# Designing a minibinder against a DUF2470 domain-containing protein

An exposed β-strand poses two chemical problems for a binder: its backbone needs hydrogen-bond partners, and the oily side chains around it need shelter from water. This site on a DUF2470 domain-containing protein posed both, with valines, leucines and alanines lying among polar residues and loops.

Target sequence: MSGHRPDPGGPAIRSRNSRTSIPTTAEASAWAEVLVRRRLLHATVLAPSGQWLVQTSSQAPVRVLDGPADMVDLAADIQHHTRTTRTRTR

Starting binder, 93 residues: SYYIPLISVRELRRRLKRAAEKLASGKSLSKREIKDLEKVLHYLYFMLSTKPKEIKENGWGKEEIISNLRKIKKRMSKNSKIKSLVEDVLQKL

Computed backbone of the complex, before any changes:
């Protein structure tokens, strides 16, 4: 499992075929962990109610995400933004 | 999803106390006030989870928080969302 790429969050994206299904809490938590580790989010907290409380920077408002799908959508948005700003070269 | 505006710990404390006192006096909260209370409880949970020292540094003691949460839980027992949020915050203390 961790033999060649210990990046548990990145390759765990459920495929496009599961867009109509809700991602699991485990999938969303894996993404939340990756985003914080990569410093793309400042903090994430999963409340027992199943909501994520996320803050993009220490000065940002706290965003309440109602479920795993919202967390995965946020991760996808951040990843897309990161690629368009980081990987552009001339 | 929705956003909770940044507010100071002092203002968070005031909002929690105000909601608890209104409920303790026998008054009901409007739908807007209930939504505001949900935001207050979420933000308190977040602060206790990520920045508990900031709560302590502002002199906001656990006993006051517990007292206000109990007033809210007592009067909001039929609101499952508020009840669950109150229980979540109590576990973080």
């Amino acid at each position: 499992m961790s033999g060649h790429r210990p990046d548990p969050g990145g390759p765990a994206i459920r495929s496009r075929n599961s867009r109509t299904s809700i991602p699991t809490t485990a999938e969303a938590s894996a993404w939340a962990e990756v985003l914080v580790r990569r410093r793309l989010l400042h903090a994430t907290v999963l409340a027992p109610s199943g909501q994520w409380l996320v803050q993009t920077s220490s000065q940002a408002p706290v965003r309440v995400l109602d479920g795993p799908a919202d967390m995965v959508d946020l991760a996808a948005d951040i990843q897309h933004h990161t690629r368009t700003t980081r990987t552009r070269t001339r | 999803s929705y956003y909770i505006p940044l507010i100071s710990v002092r203002e968070l404390r005031r909002r929690l106390k105000r909601a608890a006192e209104k409920l303790a006096s026998g008054k009901s909260l409007s739908k807007r006030e209930i939504k505001d209370l949900e935001k207050v409880l979420h933000y308190l949970y977040f602060m206790l989870s990520t920045k508990p020292k900031e709560i302590k540094e502002n002199g906001w003691g656990k006993e006051e928080i517990i007292s206000n949460l109990r007033k809210i839980k007592k009067r909001m027992s039929k609101n499952s969302k508020i009840k669950s949020l109150v229980e979540d915050v109590l576990q973080k203390l």

The binder's first strand paired with the target backbone at Val62 and Val64, while its second helix lay across target Val45, Leu53 and their neighbors. All structures and effects described here were computed, with a structure prediction deciding each outcome in place of an assay.

## Tyr43His, Phe46Tyr and Asp88Asn

In the starting binder, Tyr43 touched target Val62, Phe46 nestled among target Ala43, Val45, Leu53, Gln55 and Val62, and Asp88 met target Pro48. The predicted effect of substituting all three was weaker binding.

Binder Tyr46 kept its neighbors and added a hydrogen bond to target Gln55, and Asn88 stayed against the proline, but His43 made no lasting contact. Lost packing may have contributed, though no substitution could be blamed individually.

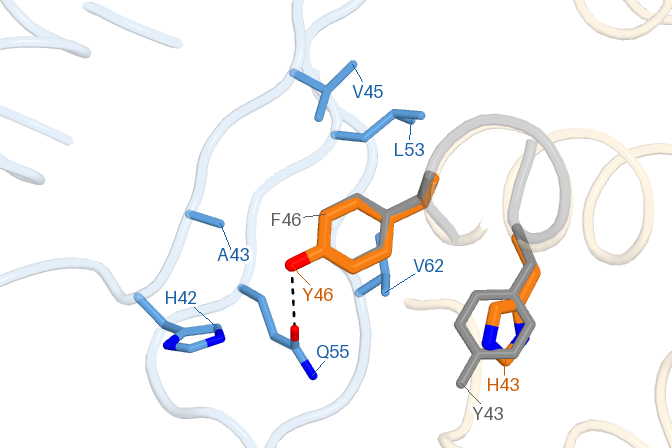
Phe46Tyr and Tyr43His near target Val45, Leu53, Gln55 and Val62, with old side chains gray, new ones orange and target residues blue. These views use one predicted model apiece and draw its polar contacts as dashes; the text goes by what most predictions agree on, which may be fewer bonds.

## Ile4Tyr, Phe46Val and Asp88Ile

Binder Ile4 paired with the backbone of target Val62 and touched both Val62 and Val64. It changed along with the helix's Phe46 and with Asp88, beside target Pro48. The predicted interaction suffered greatly.

No reliable bound arrangement emerged. Enlarging one nonpolar side chain while shrinking another may have spoiled the fit.

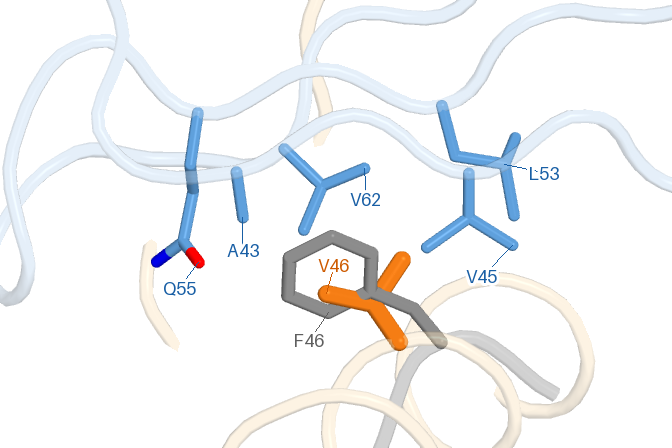
Phe46Val with target Ala43, Val45, Leu53, Gln55 and Val62.

## Tyr2Arg

Binder Tyr2 lay against target Val64 and hydrogen-bonded to its backbone. With arginine there, binding was predicted to be stronger than in the starting design, making this the best design so far.

Arg2 kept both contacts and formed a salt bridge with target Asp66. Elsewhere, binder Tyr45 reached target Leu53, Asp88 gained a hydrogen bond to target Ser49, and His42 traded its hydrogen bond with target Gln51 for packing. With several contacts shifting, the salt bridge was not necessarily the cause.

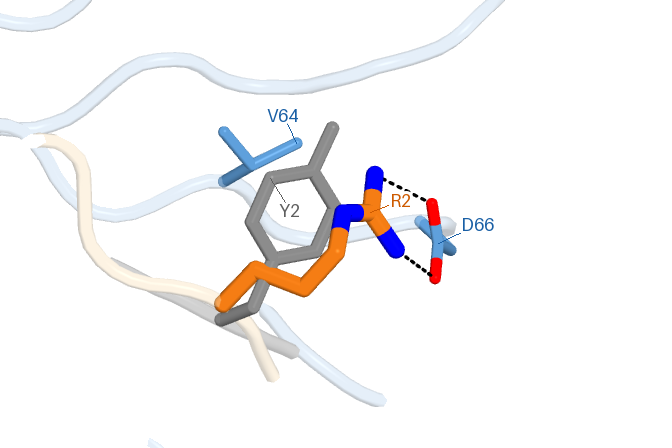
Tyr2Arg beside target Val64 and Asp66.

## Arg2Lys

Lysine kept the positive charge of binder Arg2, which had paired with target Asp66. Binding was expected to be neither stronger nor weaker, and arginine stayed.

Lys2 held on to target Val64 without the salt bridge, suggesting that this ion pair added little, as is common where water competes for the charges.

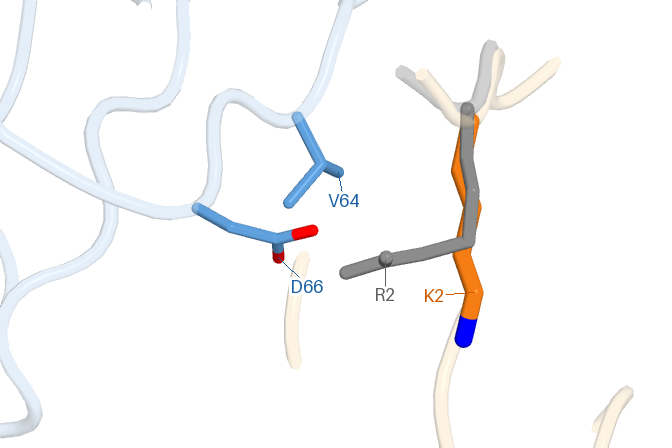
Arg2Lys beside target Val64 and Asp66.

## Phe46Met

Methionine replaced the binder ring that rested on the patch around target Val45, Leu53 and Val62. The modelled interaction suffered.

Met46 reached target Val54 but left Val62. Binder Tyr3 also lost target Pro61, while Lys51 gained a hydrogen bond to the backbone of target Ser58. A flexible chain probably covered the patch less well than a broad, rigid ring.

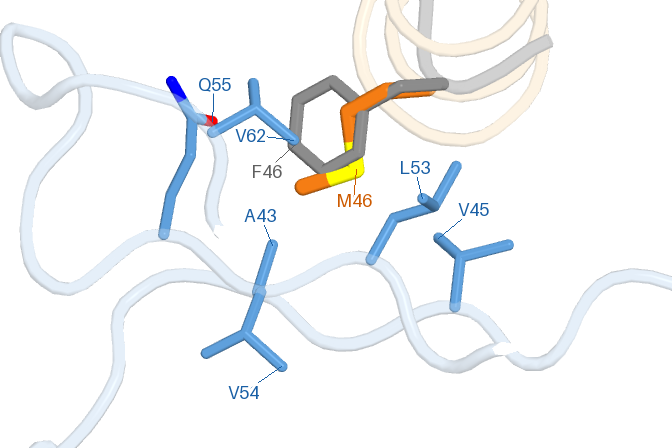
Phe46Met among target Ala43, Val45, Leu53, Val54, Gln55 and Val62.

## Arg2Tyr, Leu12Ile and Thr50Ile

Binder Arg2 contacted target Val64 and Asp66, Leu12 had no regular partner, and Thr50 grazed target Ala43 and Val45. This variant's predicted binding fell far below that of the best design so far.

Its placement was uncertain. Since the starting design had accommodated Tyr2, suspicion fell on the two isoleucines, which might have disturbed the helices or crowded the interface.

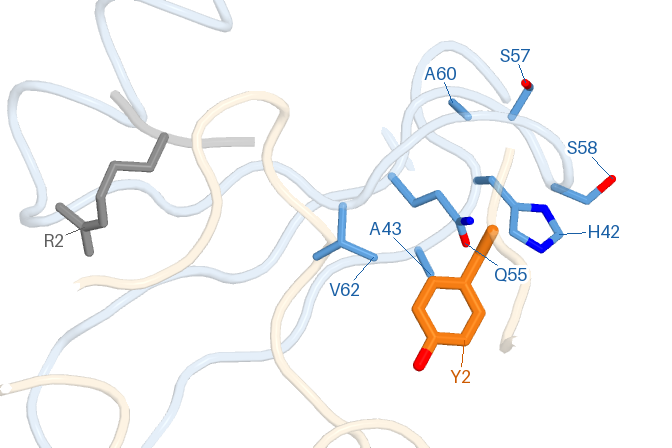
Arg2Tyr, with the variant overlaid on the earlier design's pose and target His42, Ala43, Gln55, Ser57, Ser58, Ala60 and Val62 drawn.

## Tyr43Arg

Binder Tyr43 had just one partner, target Val62. The predicted effect of arginine here was much weaker binding.

The model found no convincing complex. A charged, flexible side chain was presumably a poor replacement for a ring covering a valine.

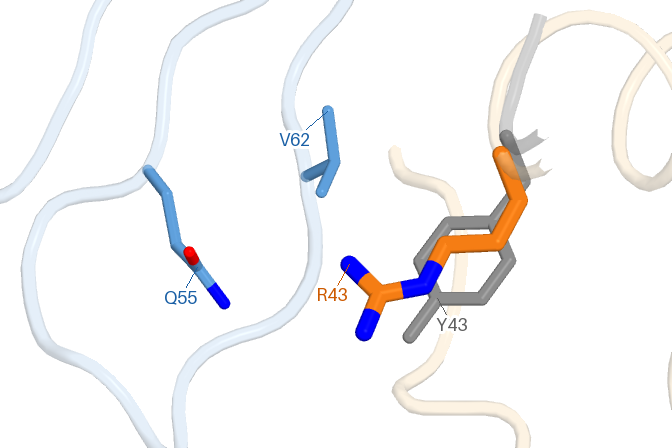
Tyr43Arg near target Gln55 and Val62.

## Arg2Glu, Phe46Leu and Thr50His

These substitutions reversed the binder's charge beside target Asp66, removed the ring over target Leu53 and enlarged the residue skimming target Ala43 and Val45. The computed interaction suffered severely.

No dependable pose remained. Charge repulsion, reduced packing and crowding were all plausible, but could not be separated.

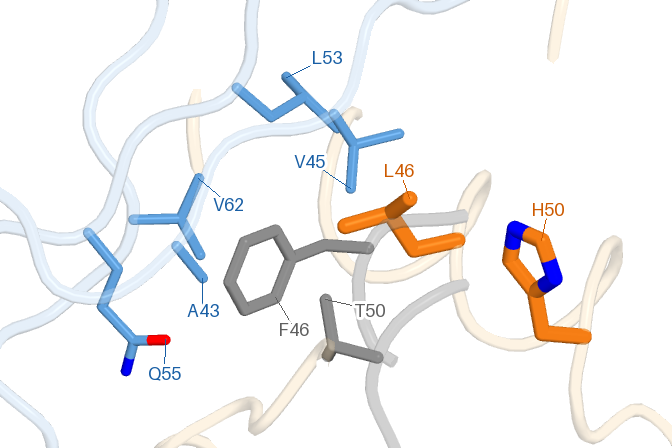
Phe46Leu and Thr50His near target Ala43, Val45, Leu53, Gln55 and Val62.

## Tyr45Phe

Binder Tyr45 lay against target Val45, Ala47, Pro48 and Leu53. Without its hydroxyl, binding was predicted to be on par with the best design so far, which was retained.

Phe45 kept all but target Leu53, and binder His42 lost touch with target Gln51. The ring apparently did most of the work.

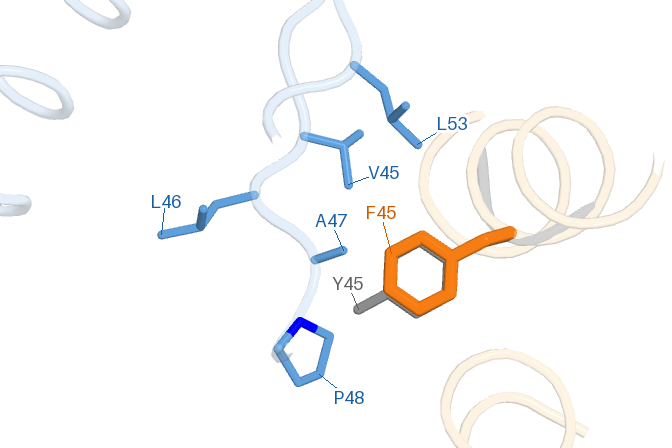
Tyr45Phe beside target Val45, Leu46, Ala47, Pro48 and Leu53.

## His42Tyr, Arg75Lys and Asn79His

Binder His42 touched target Gln51, Leu53 and Val64, whereas Arg75 and Asn79 had no steady partners. The expected effect was stronger binding, and all three substitutions were carried forward.

Tyr42 met the same three residues, and Lys75 and His79 formed no lasting contacts. The contacts therefore left the gain unexplained.

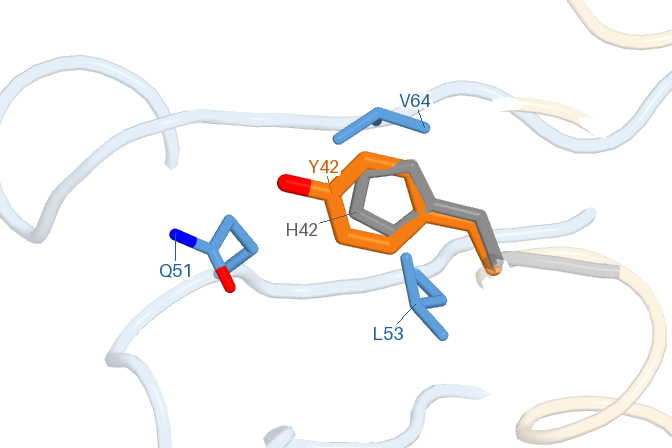
His42Tyr among target Gln51, Leu53 and Val64.

## Tyr42Leu, Tyr45Phe and Phe46Leu

These three binder rings together covered a surface running from target Pro48 across Leu53 to Val64. The predicted interaction suffered badly.

Leu42 kept only target Leu53, Leu46 lost target Ala43, and Phe45 held its contacts. Because Tyr45Phe had been tolerated earlier, one or both leucines were the likelier cause.

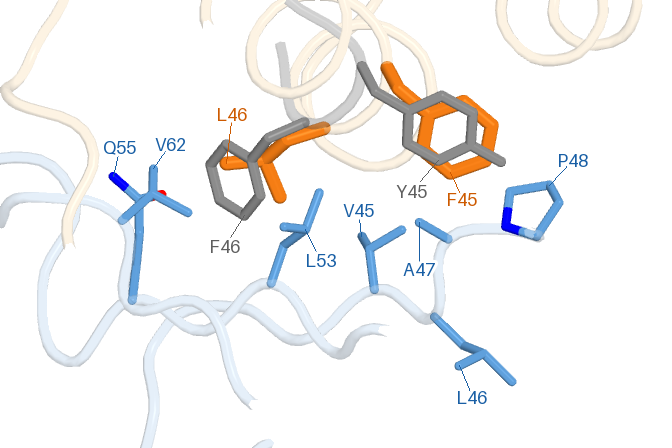
Phe46Leu and Tyr45Phe near target Val45, Pro48, Leu53, Gln55 and Val62.

## Asp88Leu

From the binder's fifth helix, Asp88 touched target Pro48 and hydrogen-bonded to target Ser49. With leucine, modelled binding was far weaker than in the best design so far.

Leu88 made no steady contact, although binder Leu6 picked up target Ala60. This loop edge seemed to suit a short polar group better than a hydrocarbon.

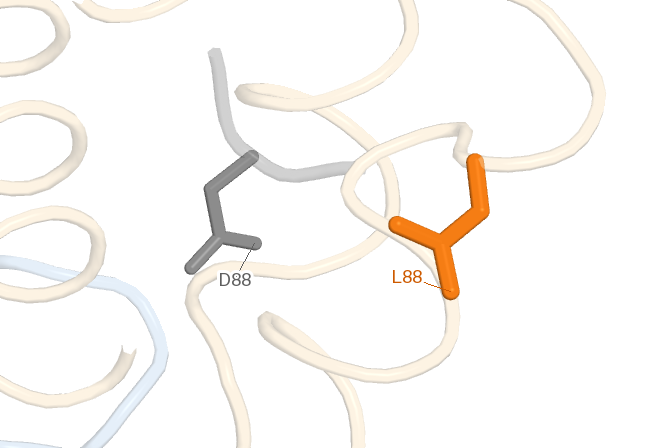
Asp88Leu, with the old binder overlaid on the new pose and no target residue close enough to draw.

## Ile4Lys, Leu6His and Phe46Tyr

Binder Ile4 lay on target Val64, Leu6 on target Gln59, and Phe46 on the patch around target Leu53. Their combined substitution was expected to weaken binding sharply.

The binder could not be placed reliably. Each change added polarity to a packing residue, which may have made burial more costly.

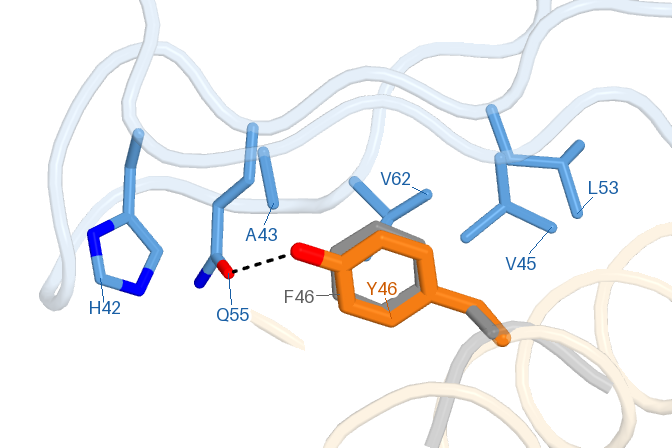
Phe46Tyr among target His42, Ala43, Val45, Leu53, Gln55 and Val62.

## Arg2Asn

Short, neutral asparagine replaced the binder arginine that reached target Asp66. The computed interaction was essentially unaffected, and Arg2 was kept.

Asn2 lost the salt bridge but preserved the packing and backbone bond with target Val64. Strand pairing seemed to matter more here than charge.

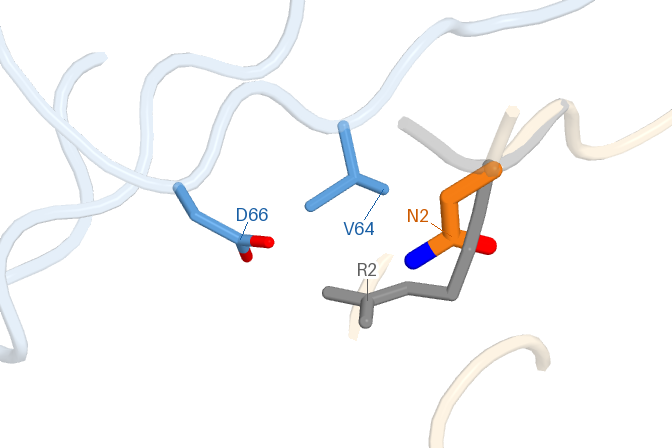
Arg2Asn beside target Val64 and Asp66.

## Phe46Met alongside Tyr42

Methionine again replaced the binder ring spanning target Ala43 to Val62, now in the design carrying Tyr42, Lys75 and His79. Binding was computed to be far weaker than that of the best design so far.

This time no credible pose emerged. Both methionine variants thus suggested a need for the ring, with a penalty that depended on the surrounding sequence.

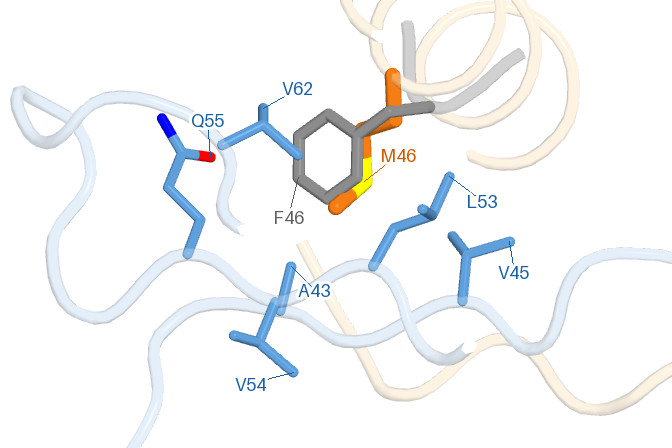
Phe46Met with target Ala43, Val45, Leu53, Val54, Gln55 and Val62.

## Pro5Trp, Thr50Leu and Asp88Ser

Binder Pro5 brushed target Pro61, Thr50 brushed target Ala43 and Val45, and Asp88 engaged target Pro48 and Ser49. The expected effect was a large loss of binding.

The bound arrangement was unresolved. Added bulk, a loosened binder loop or the missing carboxylate could each have contributed.

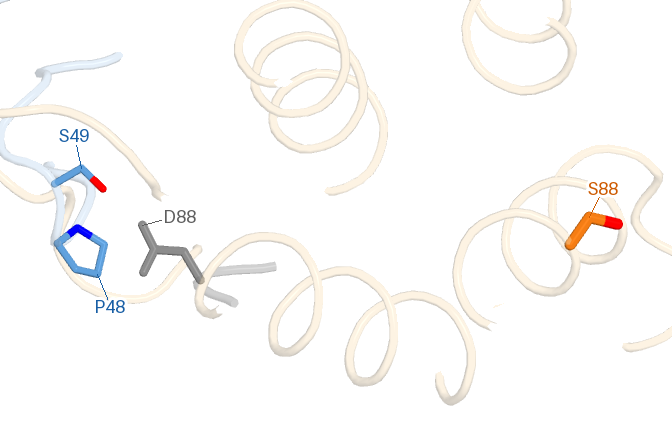
Asp88Ser near target Pro48 and Ser49, with the variant overlaid on the earlier design's pose.

## Ile4Ala

Binder Ile4 supplied a backbone bond to target Val62 and side-chain packing against target Val64. The predicted interaction suffered greatly when it was trimmed to alanine.

Ala4 kept the backbone bond but lost the packing, and binder Tyr3 lost a hydrogen bond to target Arg63. Strand pairing alone was apparently insufficient here without nonpolar bulk.

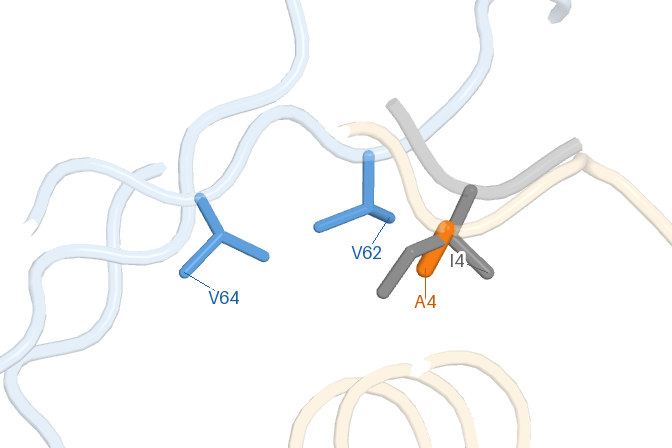
Ile4Ala beside target Val62 and Val64.

## Arg2Tyr, Tyr42Thr and Ile66Lys

Binder Arg2 contacted target Val64 and Asp66, Tyr42 touched target Gln51, Leu53 and Val64, and Ile66 had no steady partner. This variant's binding was predicted to exceed that of the best design so far, and it was adopted.

Tyr2 kept the Val64 contacts without the salt bridge, Thr42 touched only target Leu53, and Lys66 made no lasting contact. Binder Ser1 regained target Leu65, while Tyr3 lost its hydrogen bond to target Arg63. These contacts did not explain the gain, and no single substitution could be credited.

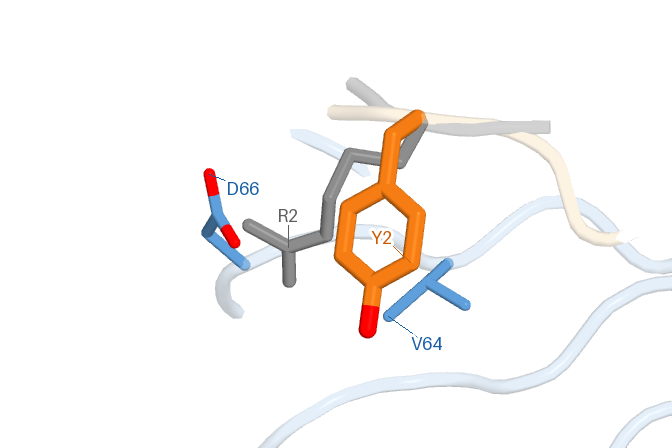
Arg2Tyr beside target Val64 and Asp66.

## What the target wants from a binder

That last variant was the best overall, with a confidently modelled interface and far stronger predicted binding than the start. Position 2 had returned to tyrosine, leaving His42Thr, Ile66Lys, Arg75Lys and Asn79His as the net changes.

Final sequence: SYYIPLISVRELRRRLKRAAEKLASGKSLSKREIKDLEKVLTYLYFMLSTKPKEIKENGWGKEEIKSNLRKIKKKMSKHSKIKSLVEDVLQKL

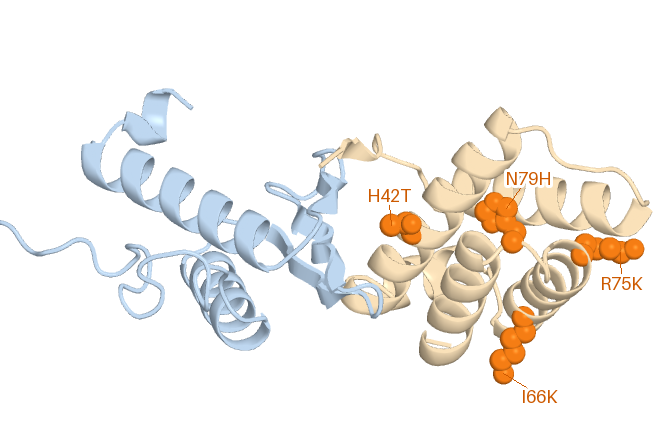
The final complex, with the target pale blue, the binder pale orange and side chains differing from the start as orange spheres.

The predictions favored a binder strand paired with target Val62 and Val64, with isoleucine's nonpolar bulk at position 4. On the binder's helix, they favored Phe46 over the patch around target Leu53, Tyr43 against target Val62, and either tyrosine or phenylalanine at position 45 beside target Pro48. Asp88 suited the neighboring target loop.

Binder position 2 accepted tyrosine, arginine, lysine or asparagine, so a salt bridge to target Asp66 appeared optional. Position 42 needed no ring, at least in the final sequence.

The clearest changes to avoid, each predicted to weaken binding on its own, were alanine at binder position 4, arginine at 43, methionine at 46 and leucine at 88. Larger residues at position 50 also accompanied poor predictions, though only in combination with other substitutions.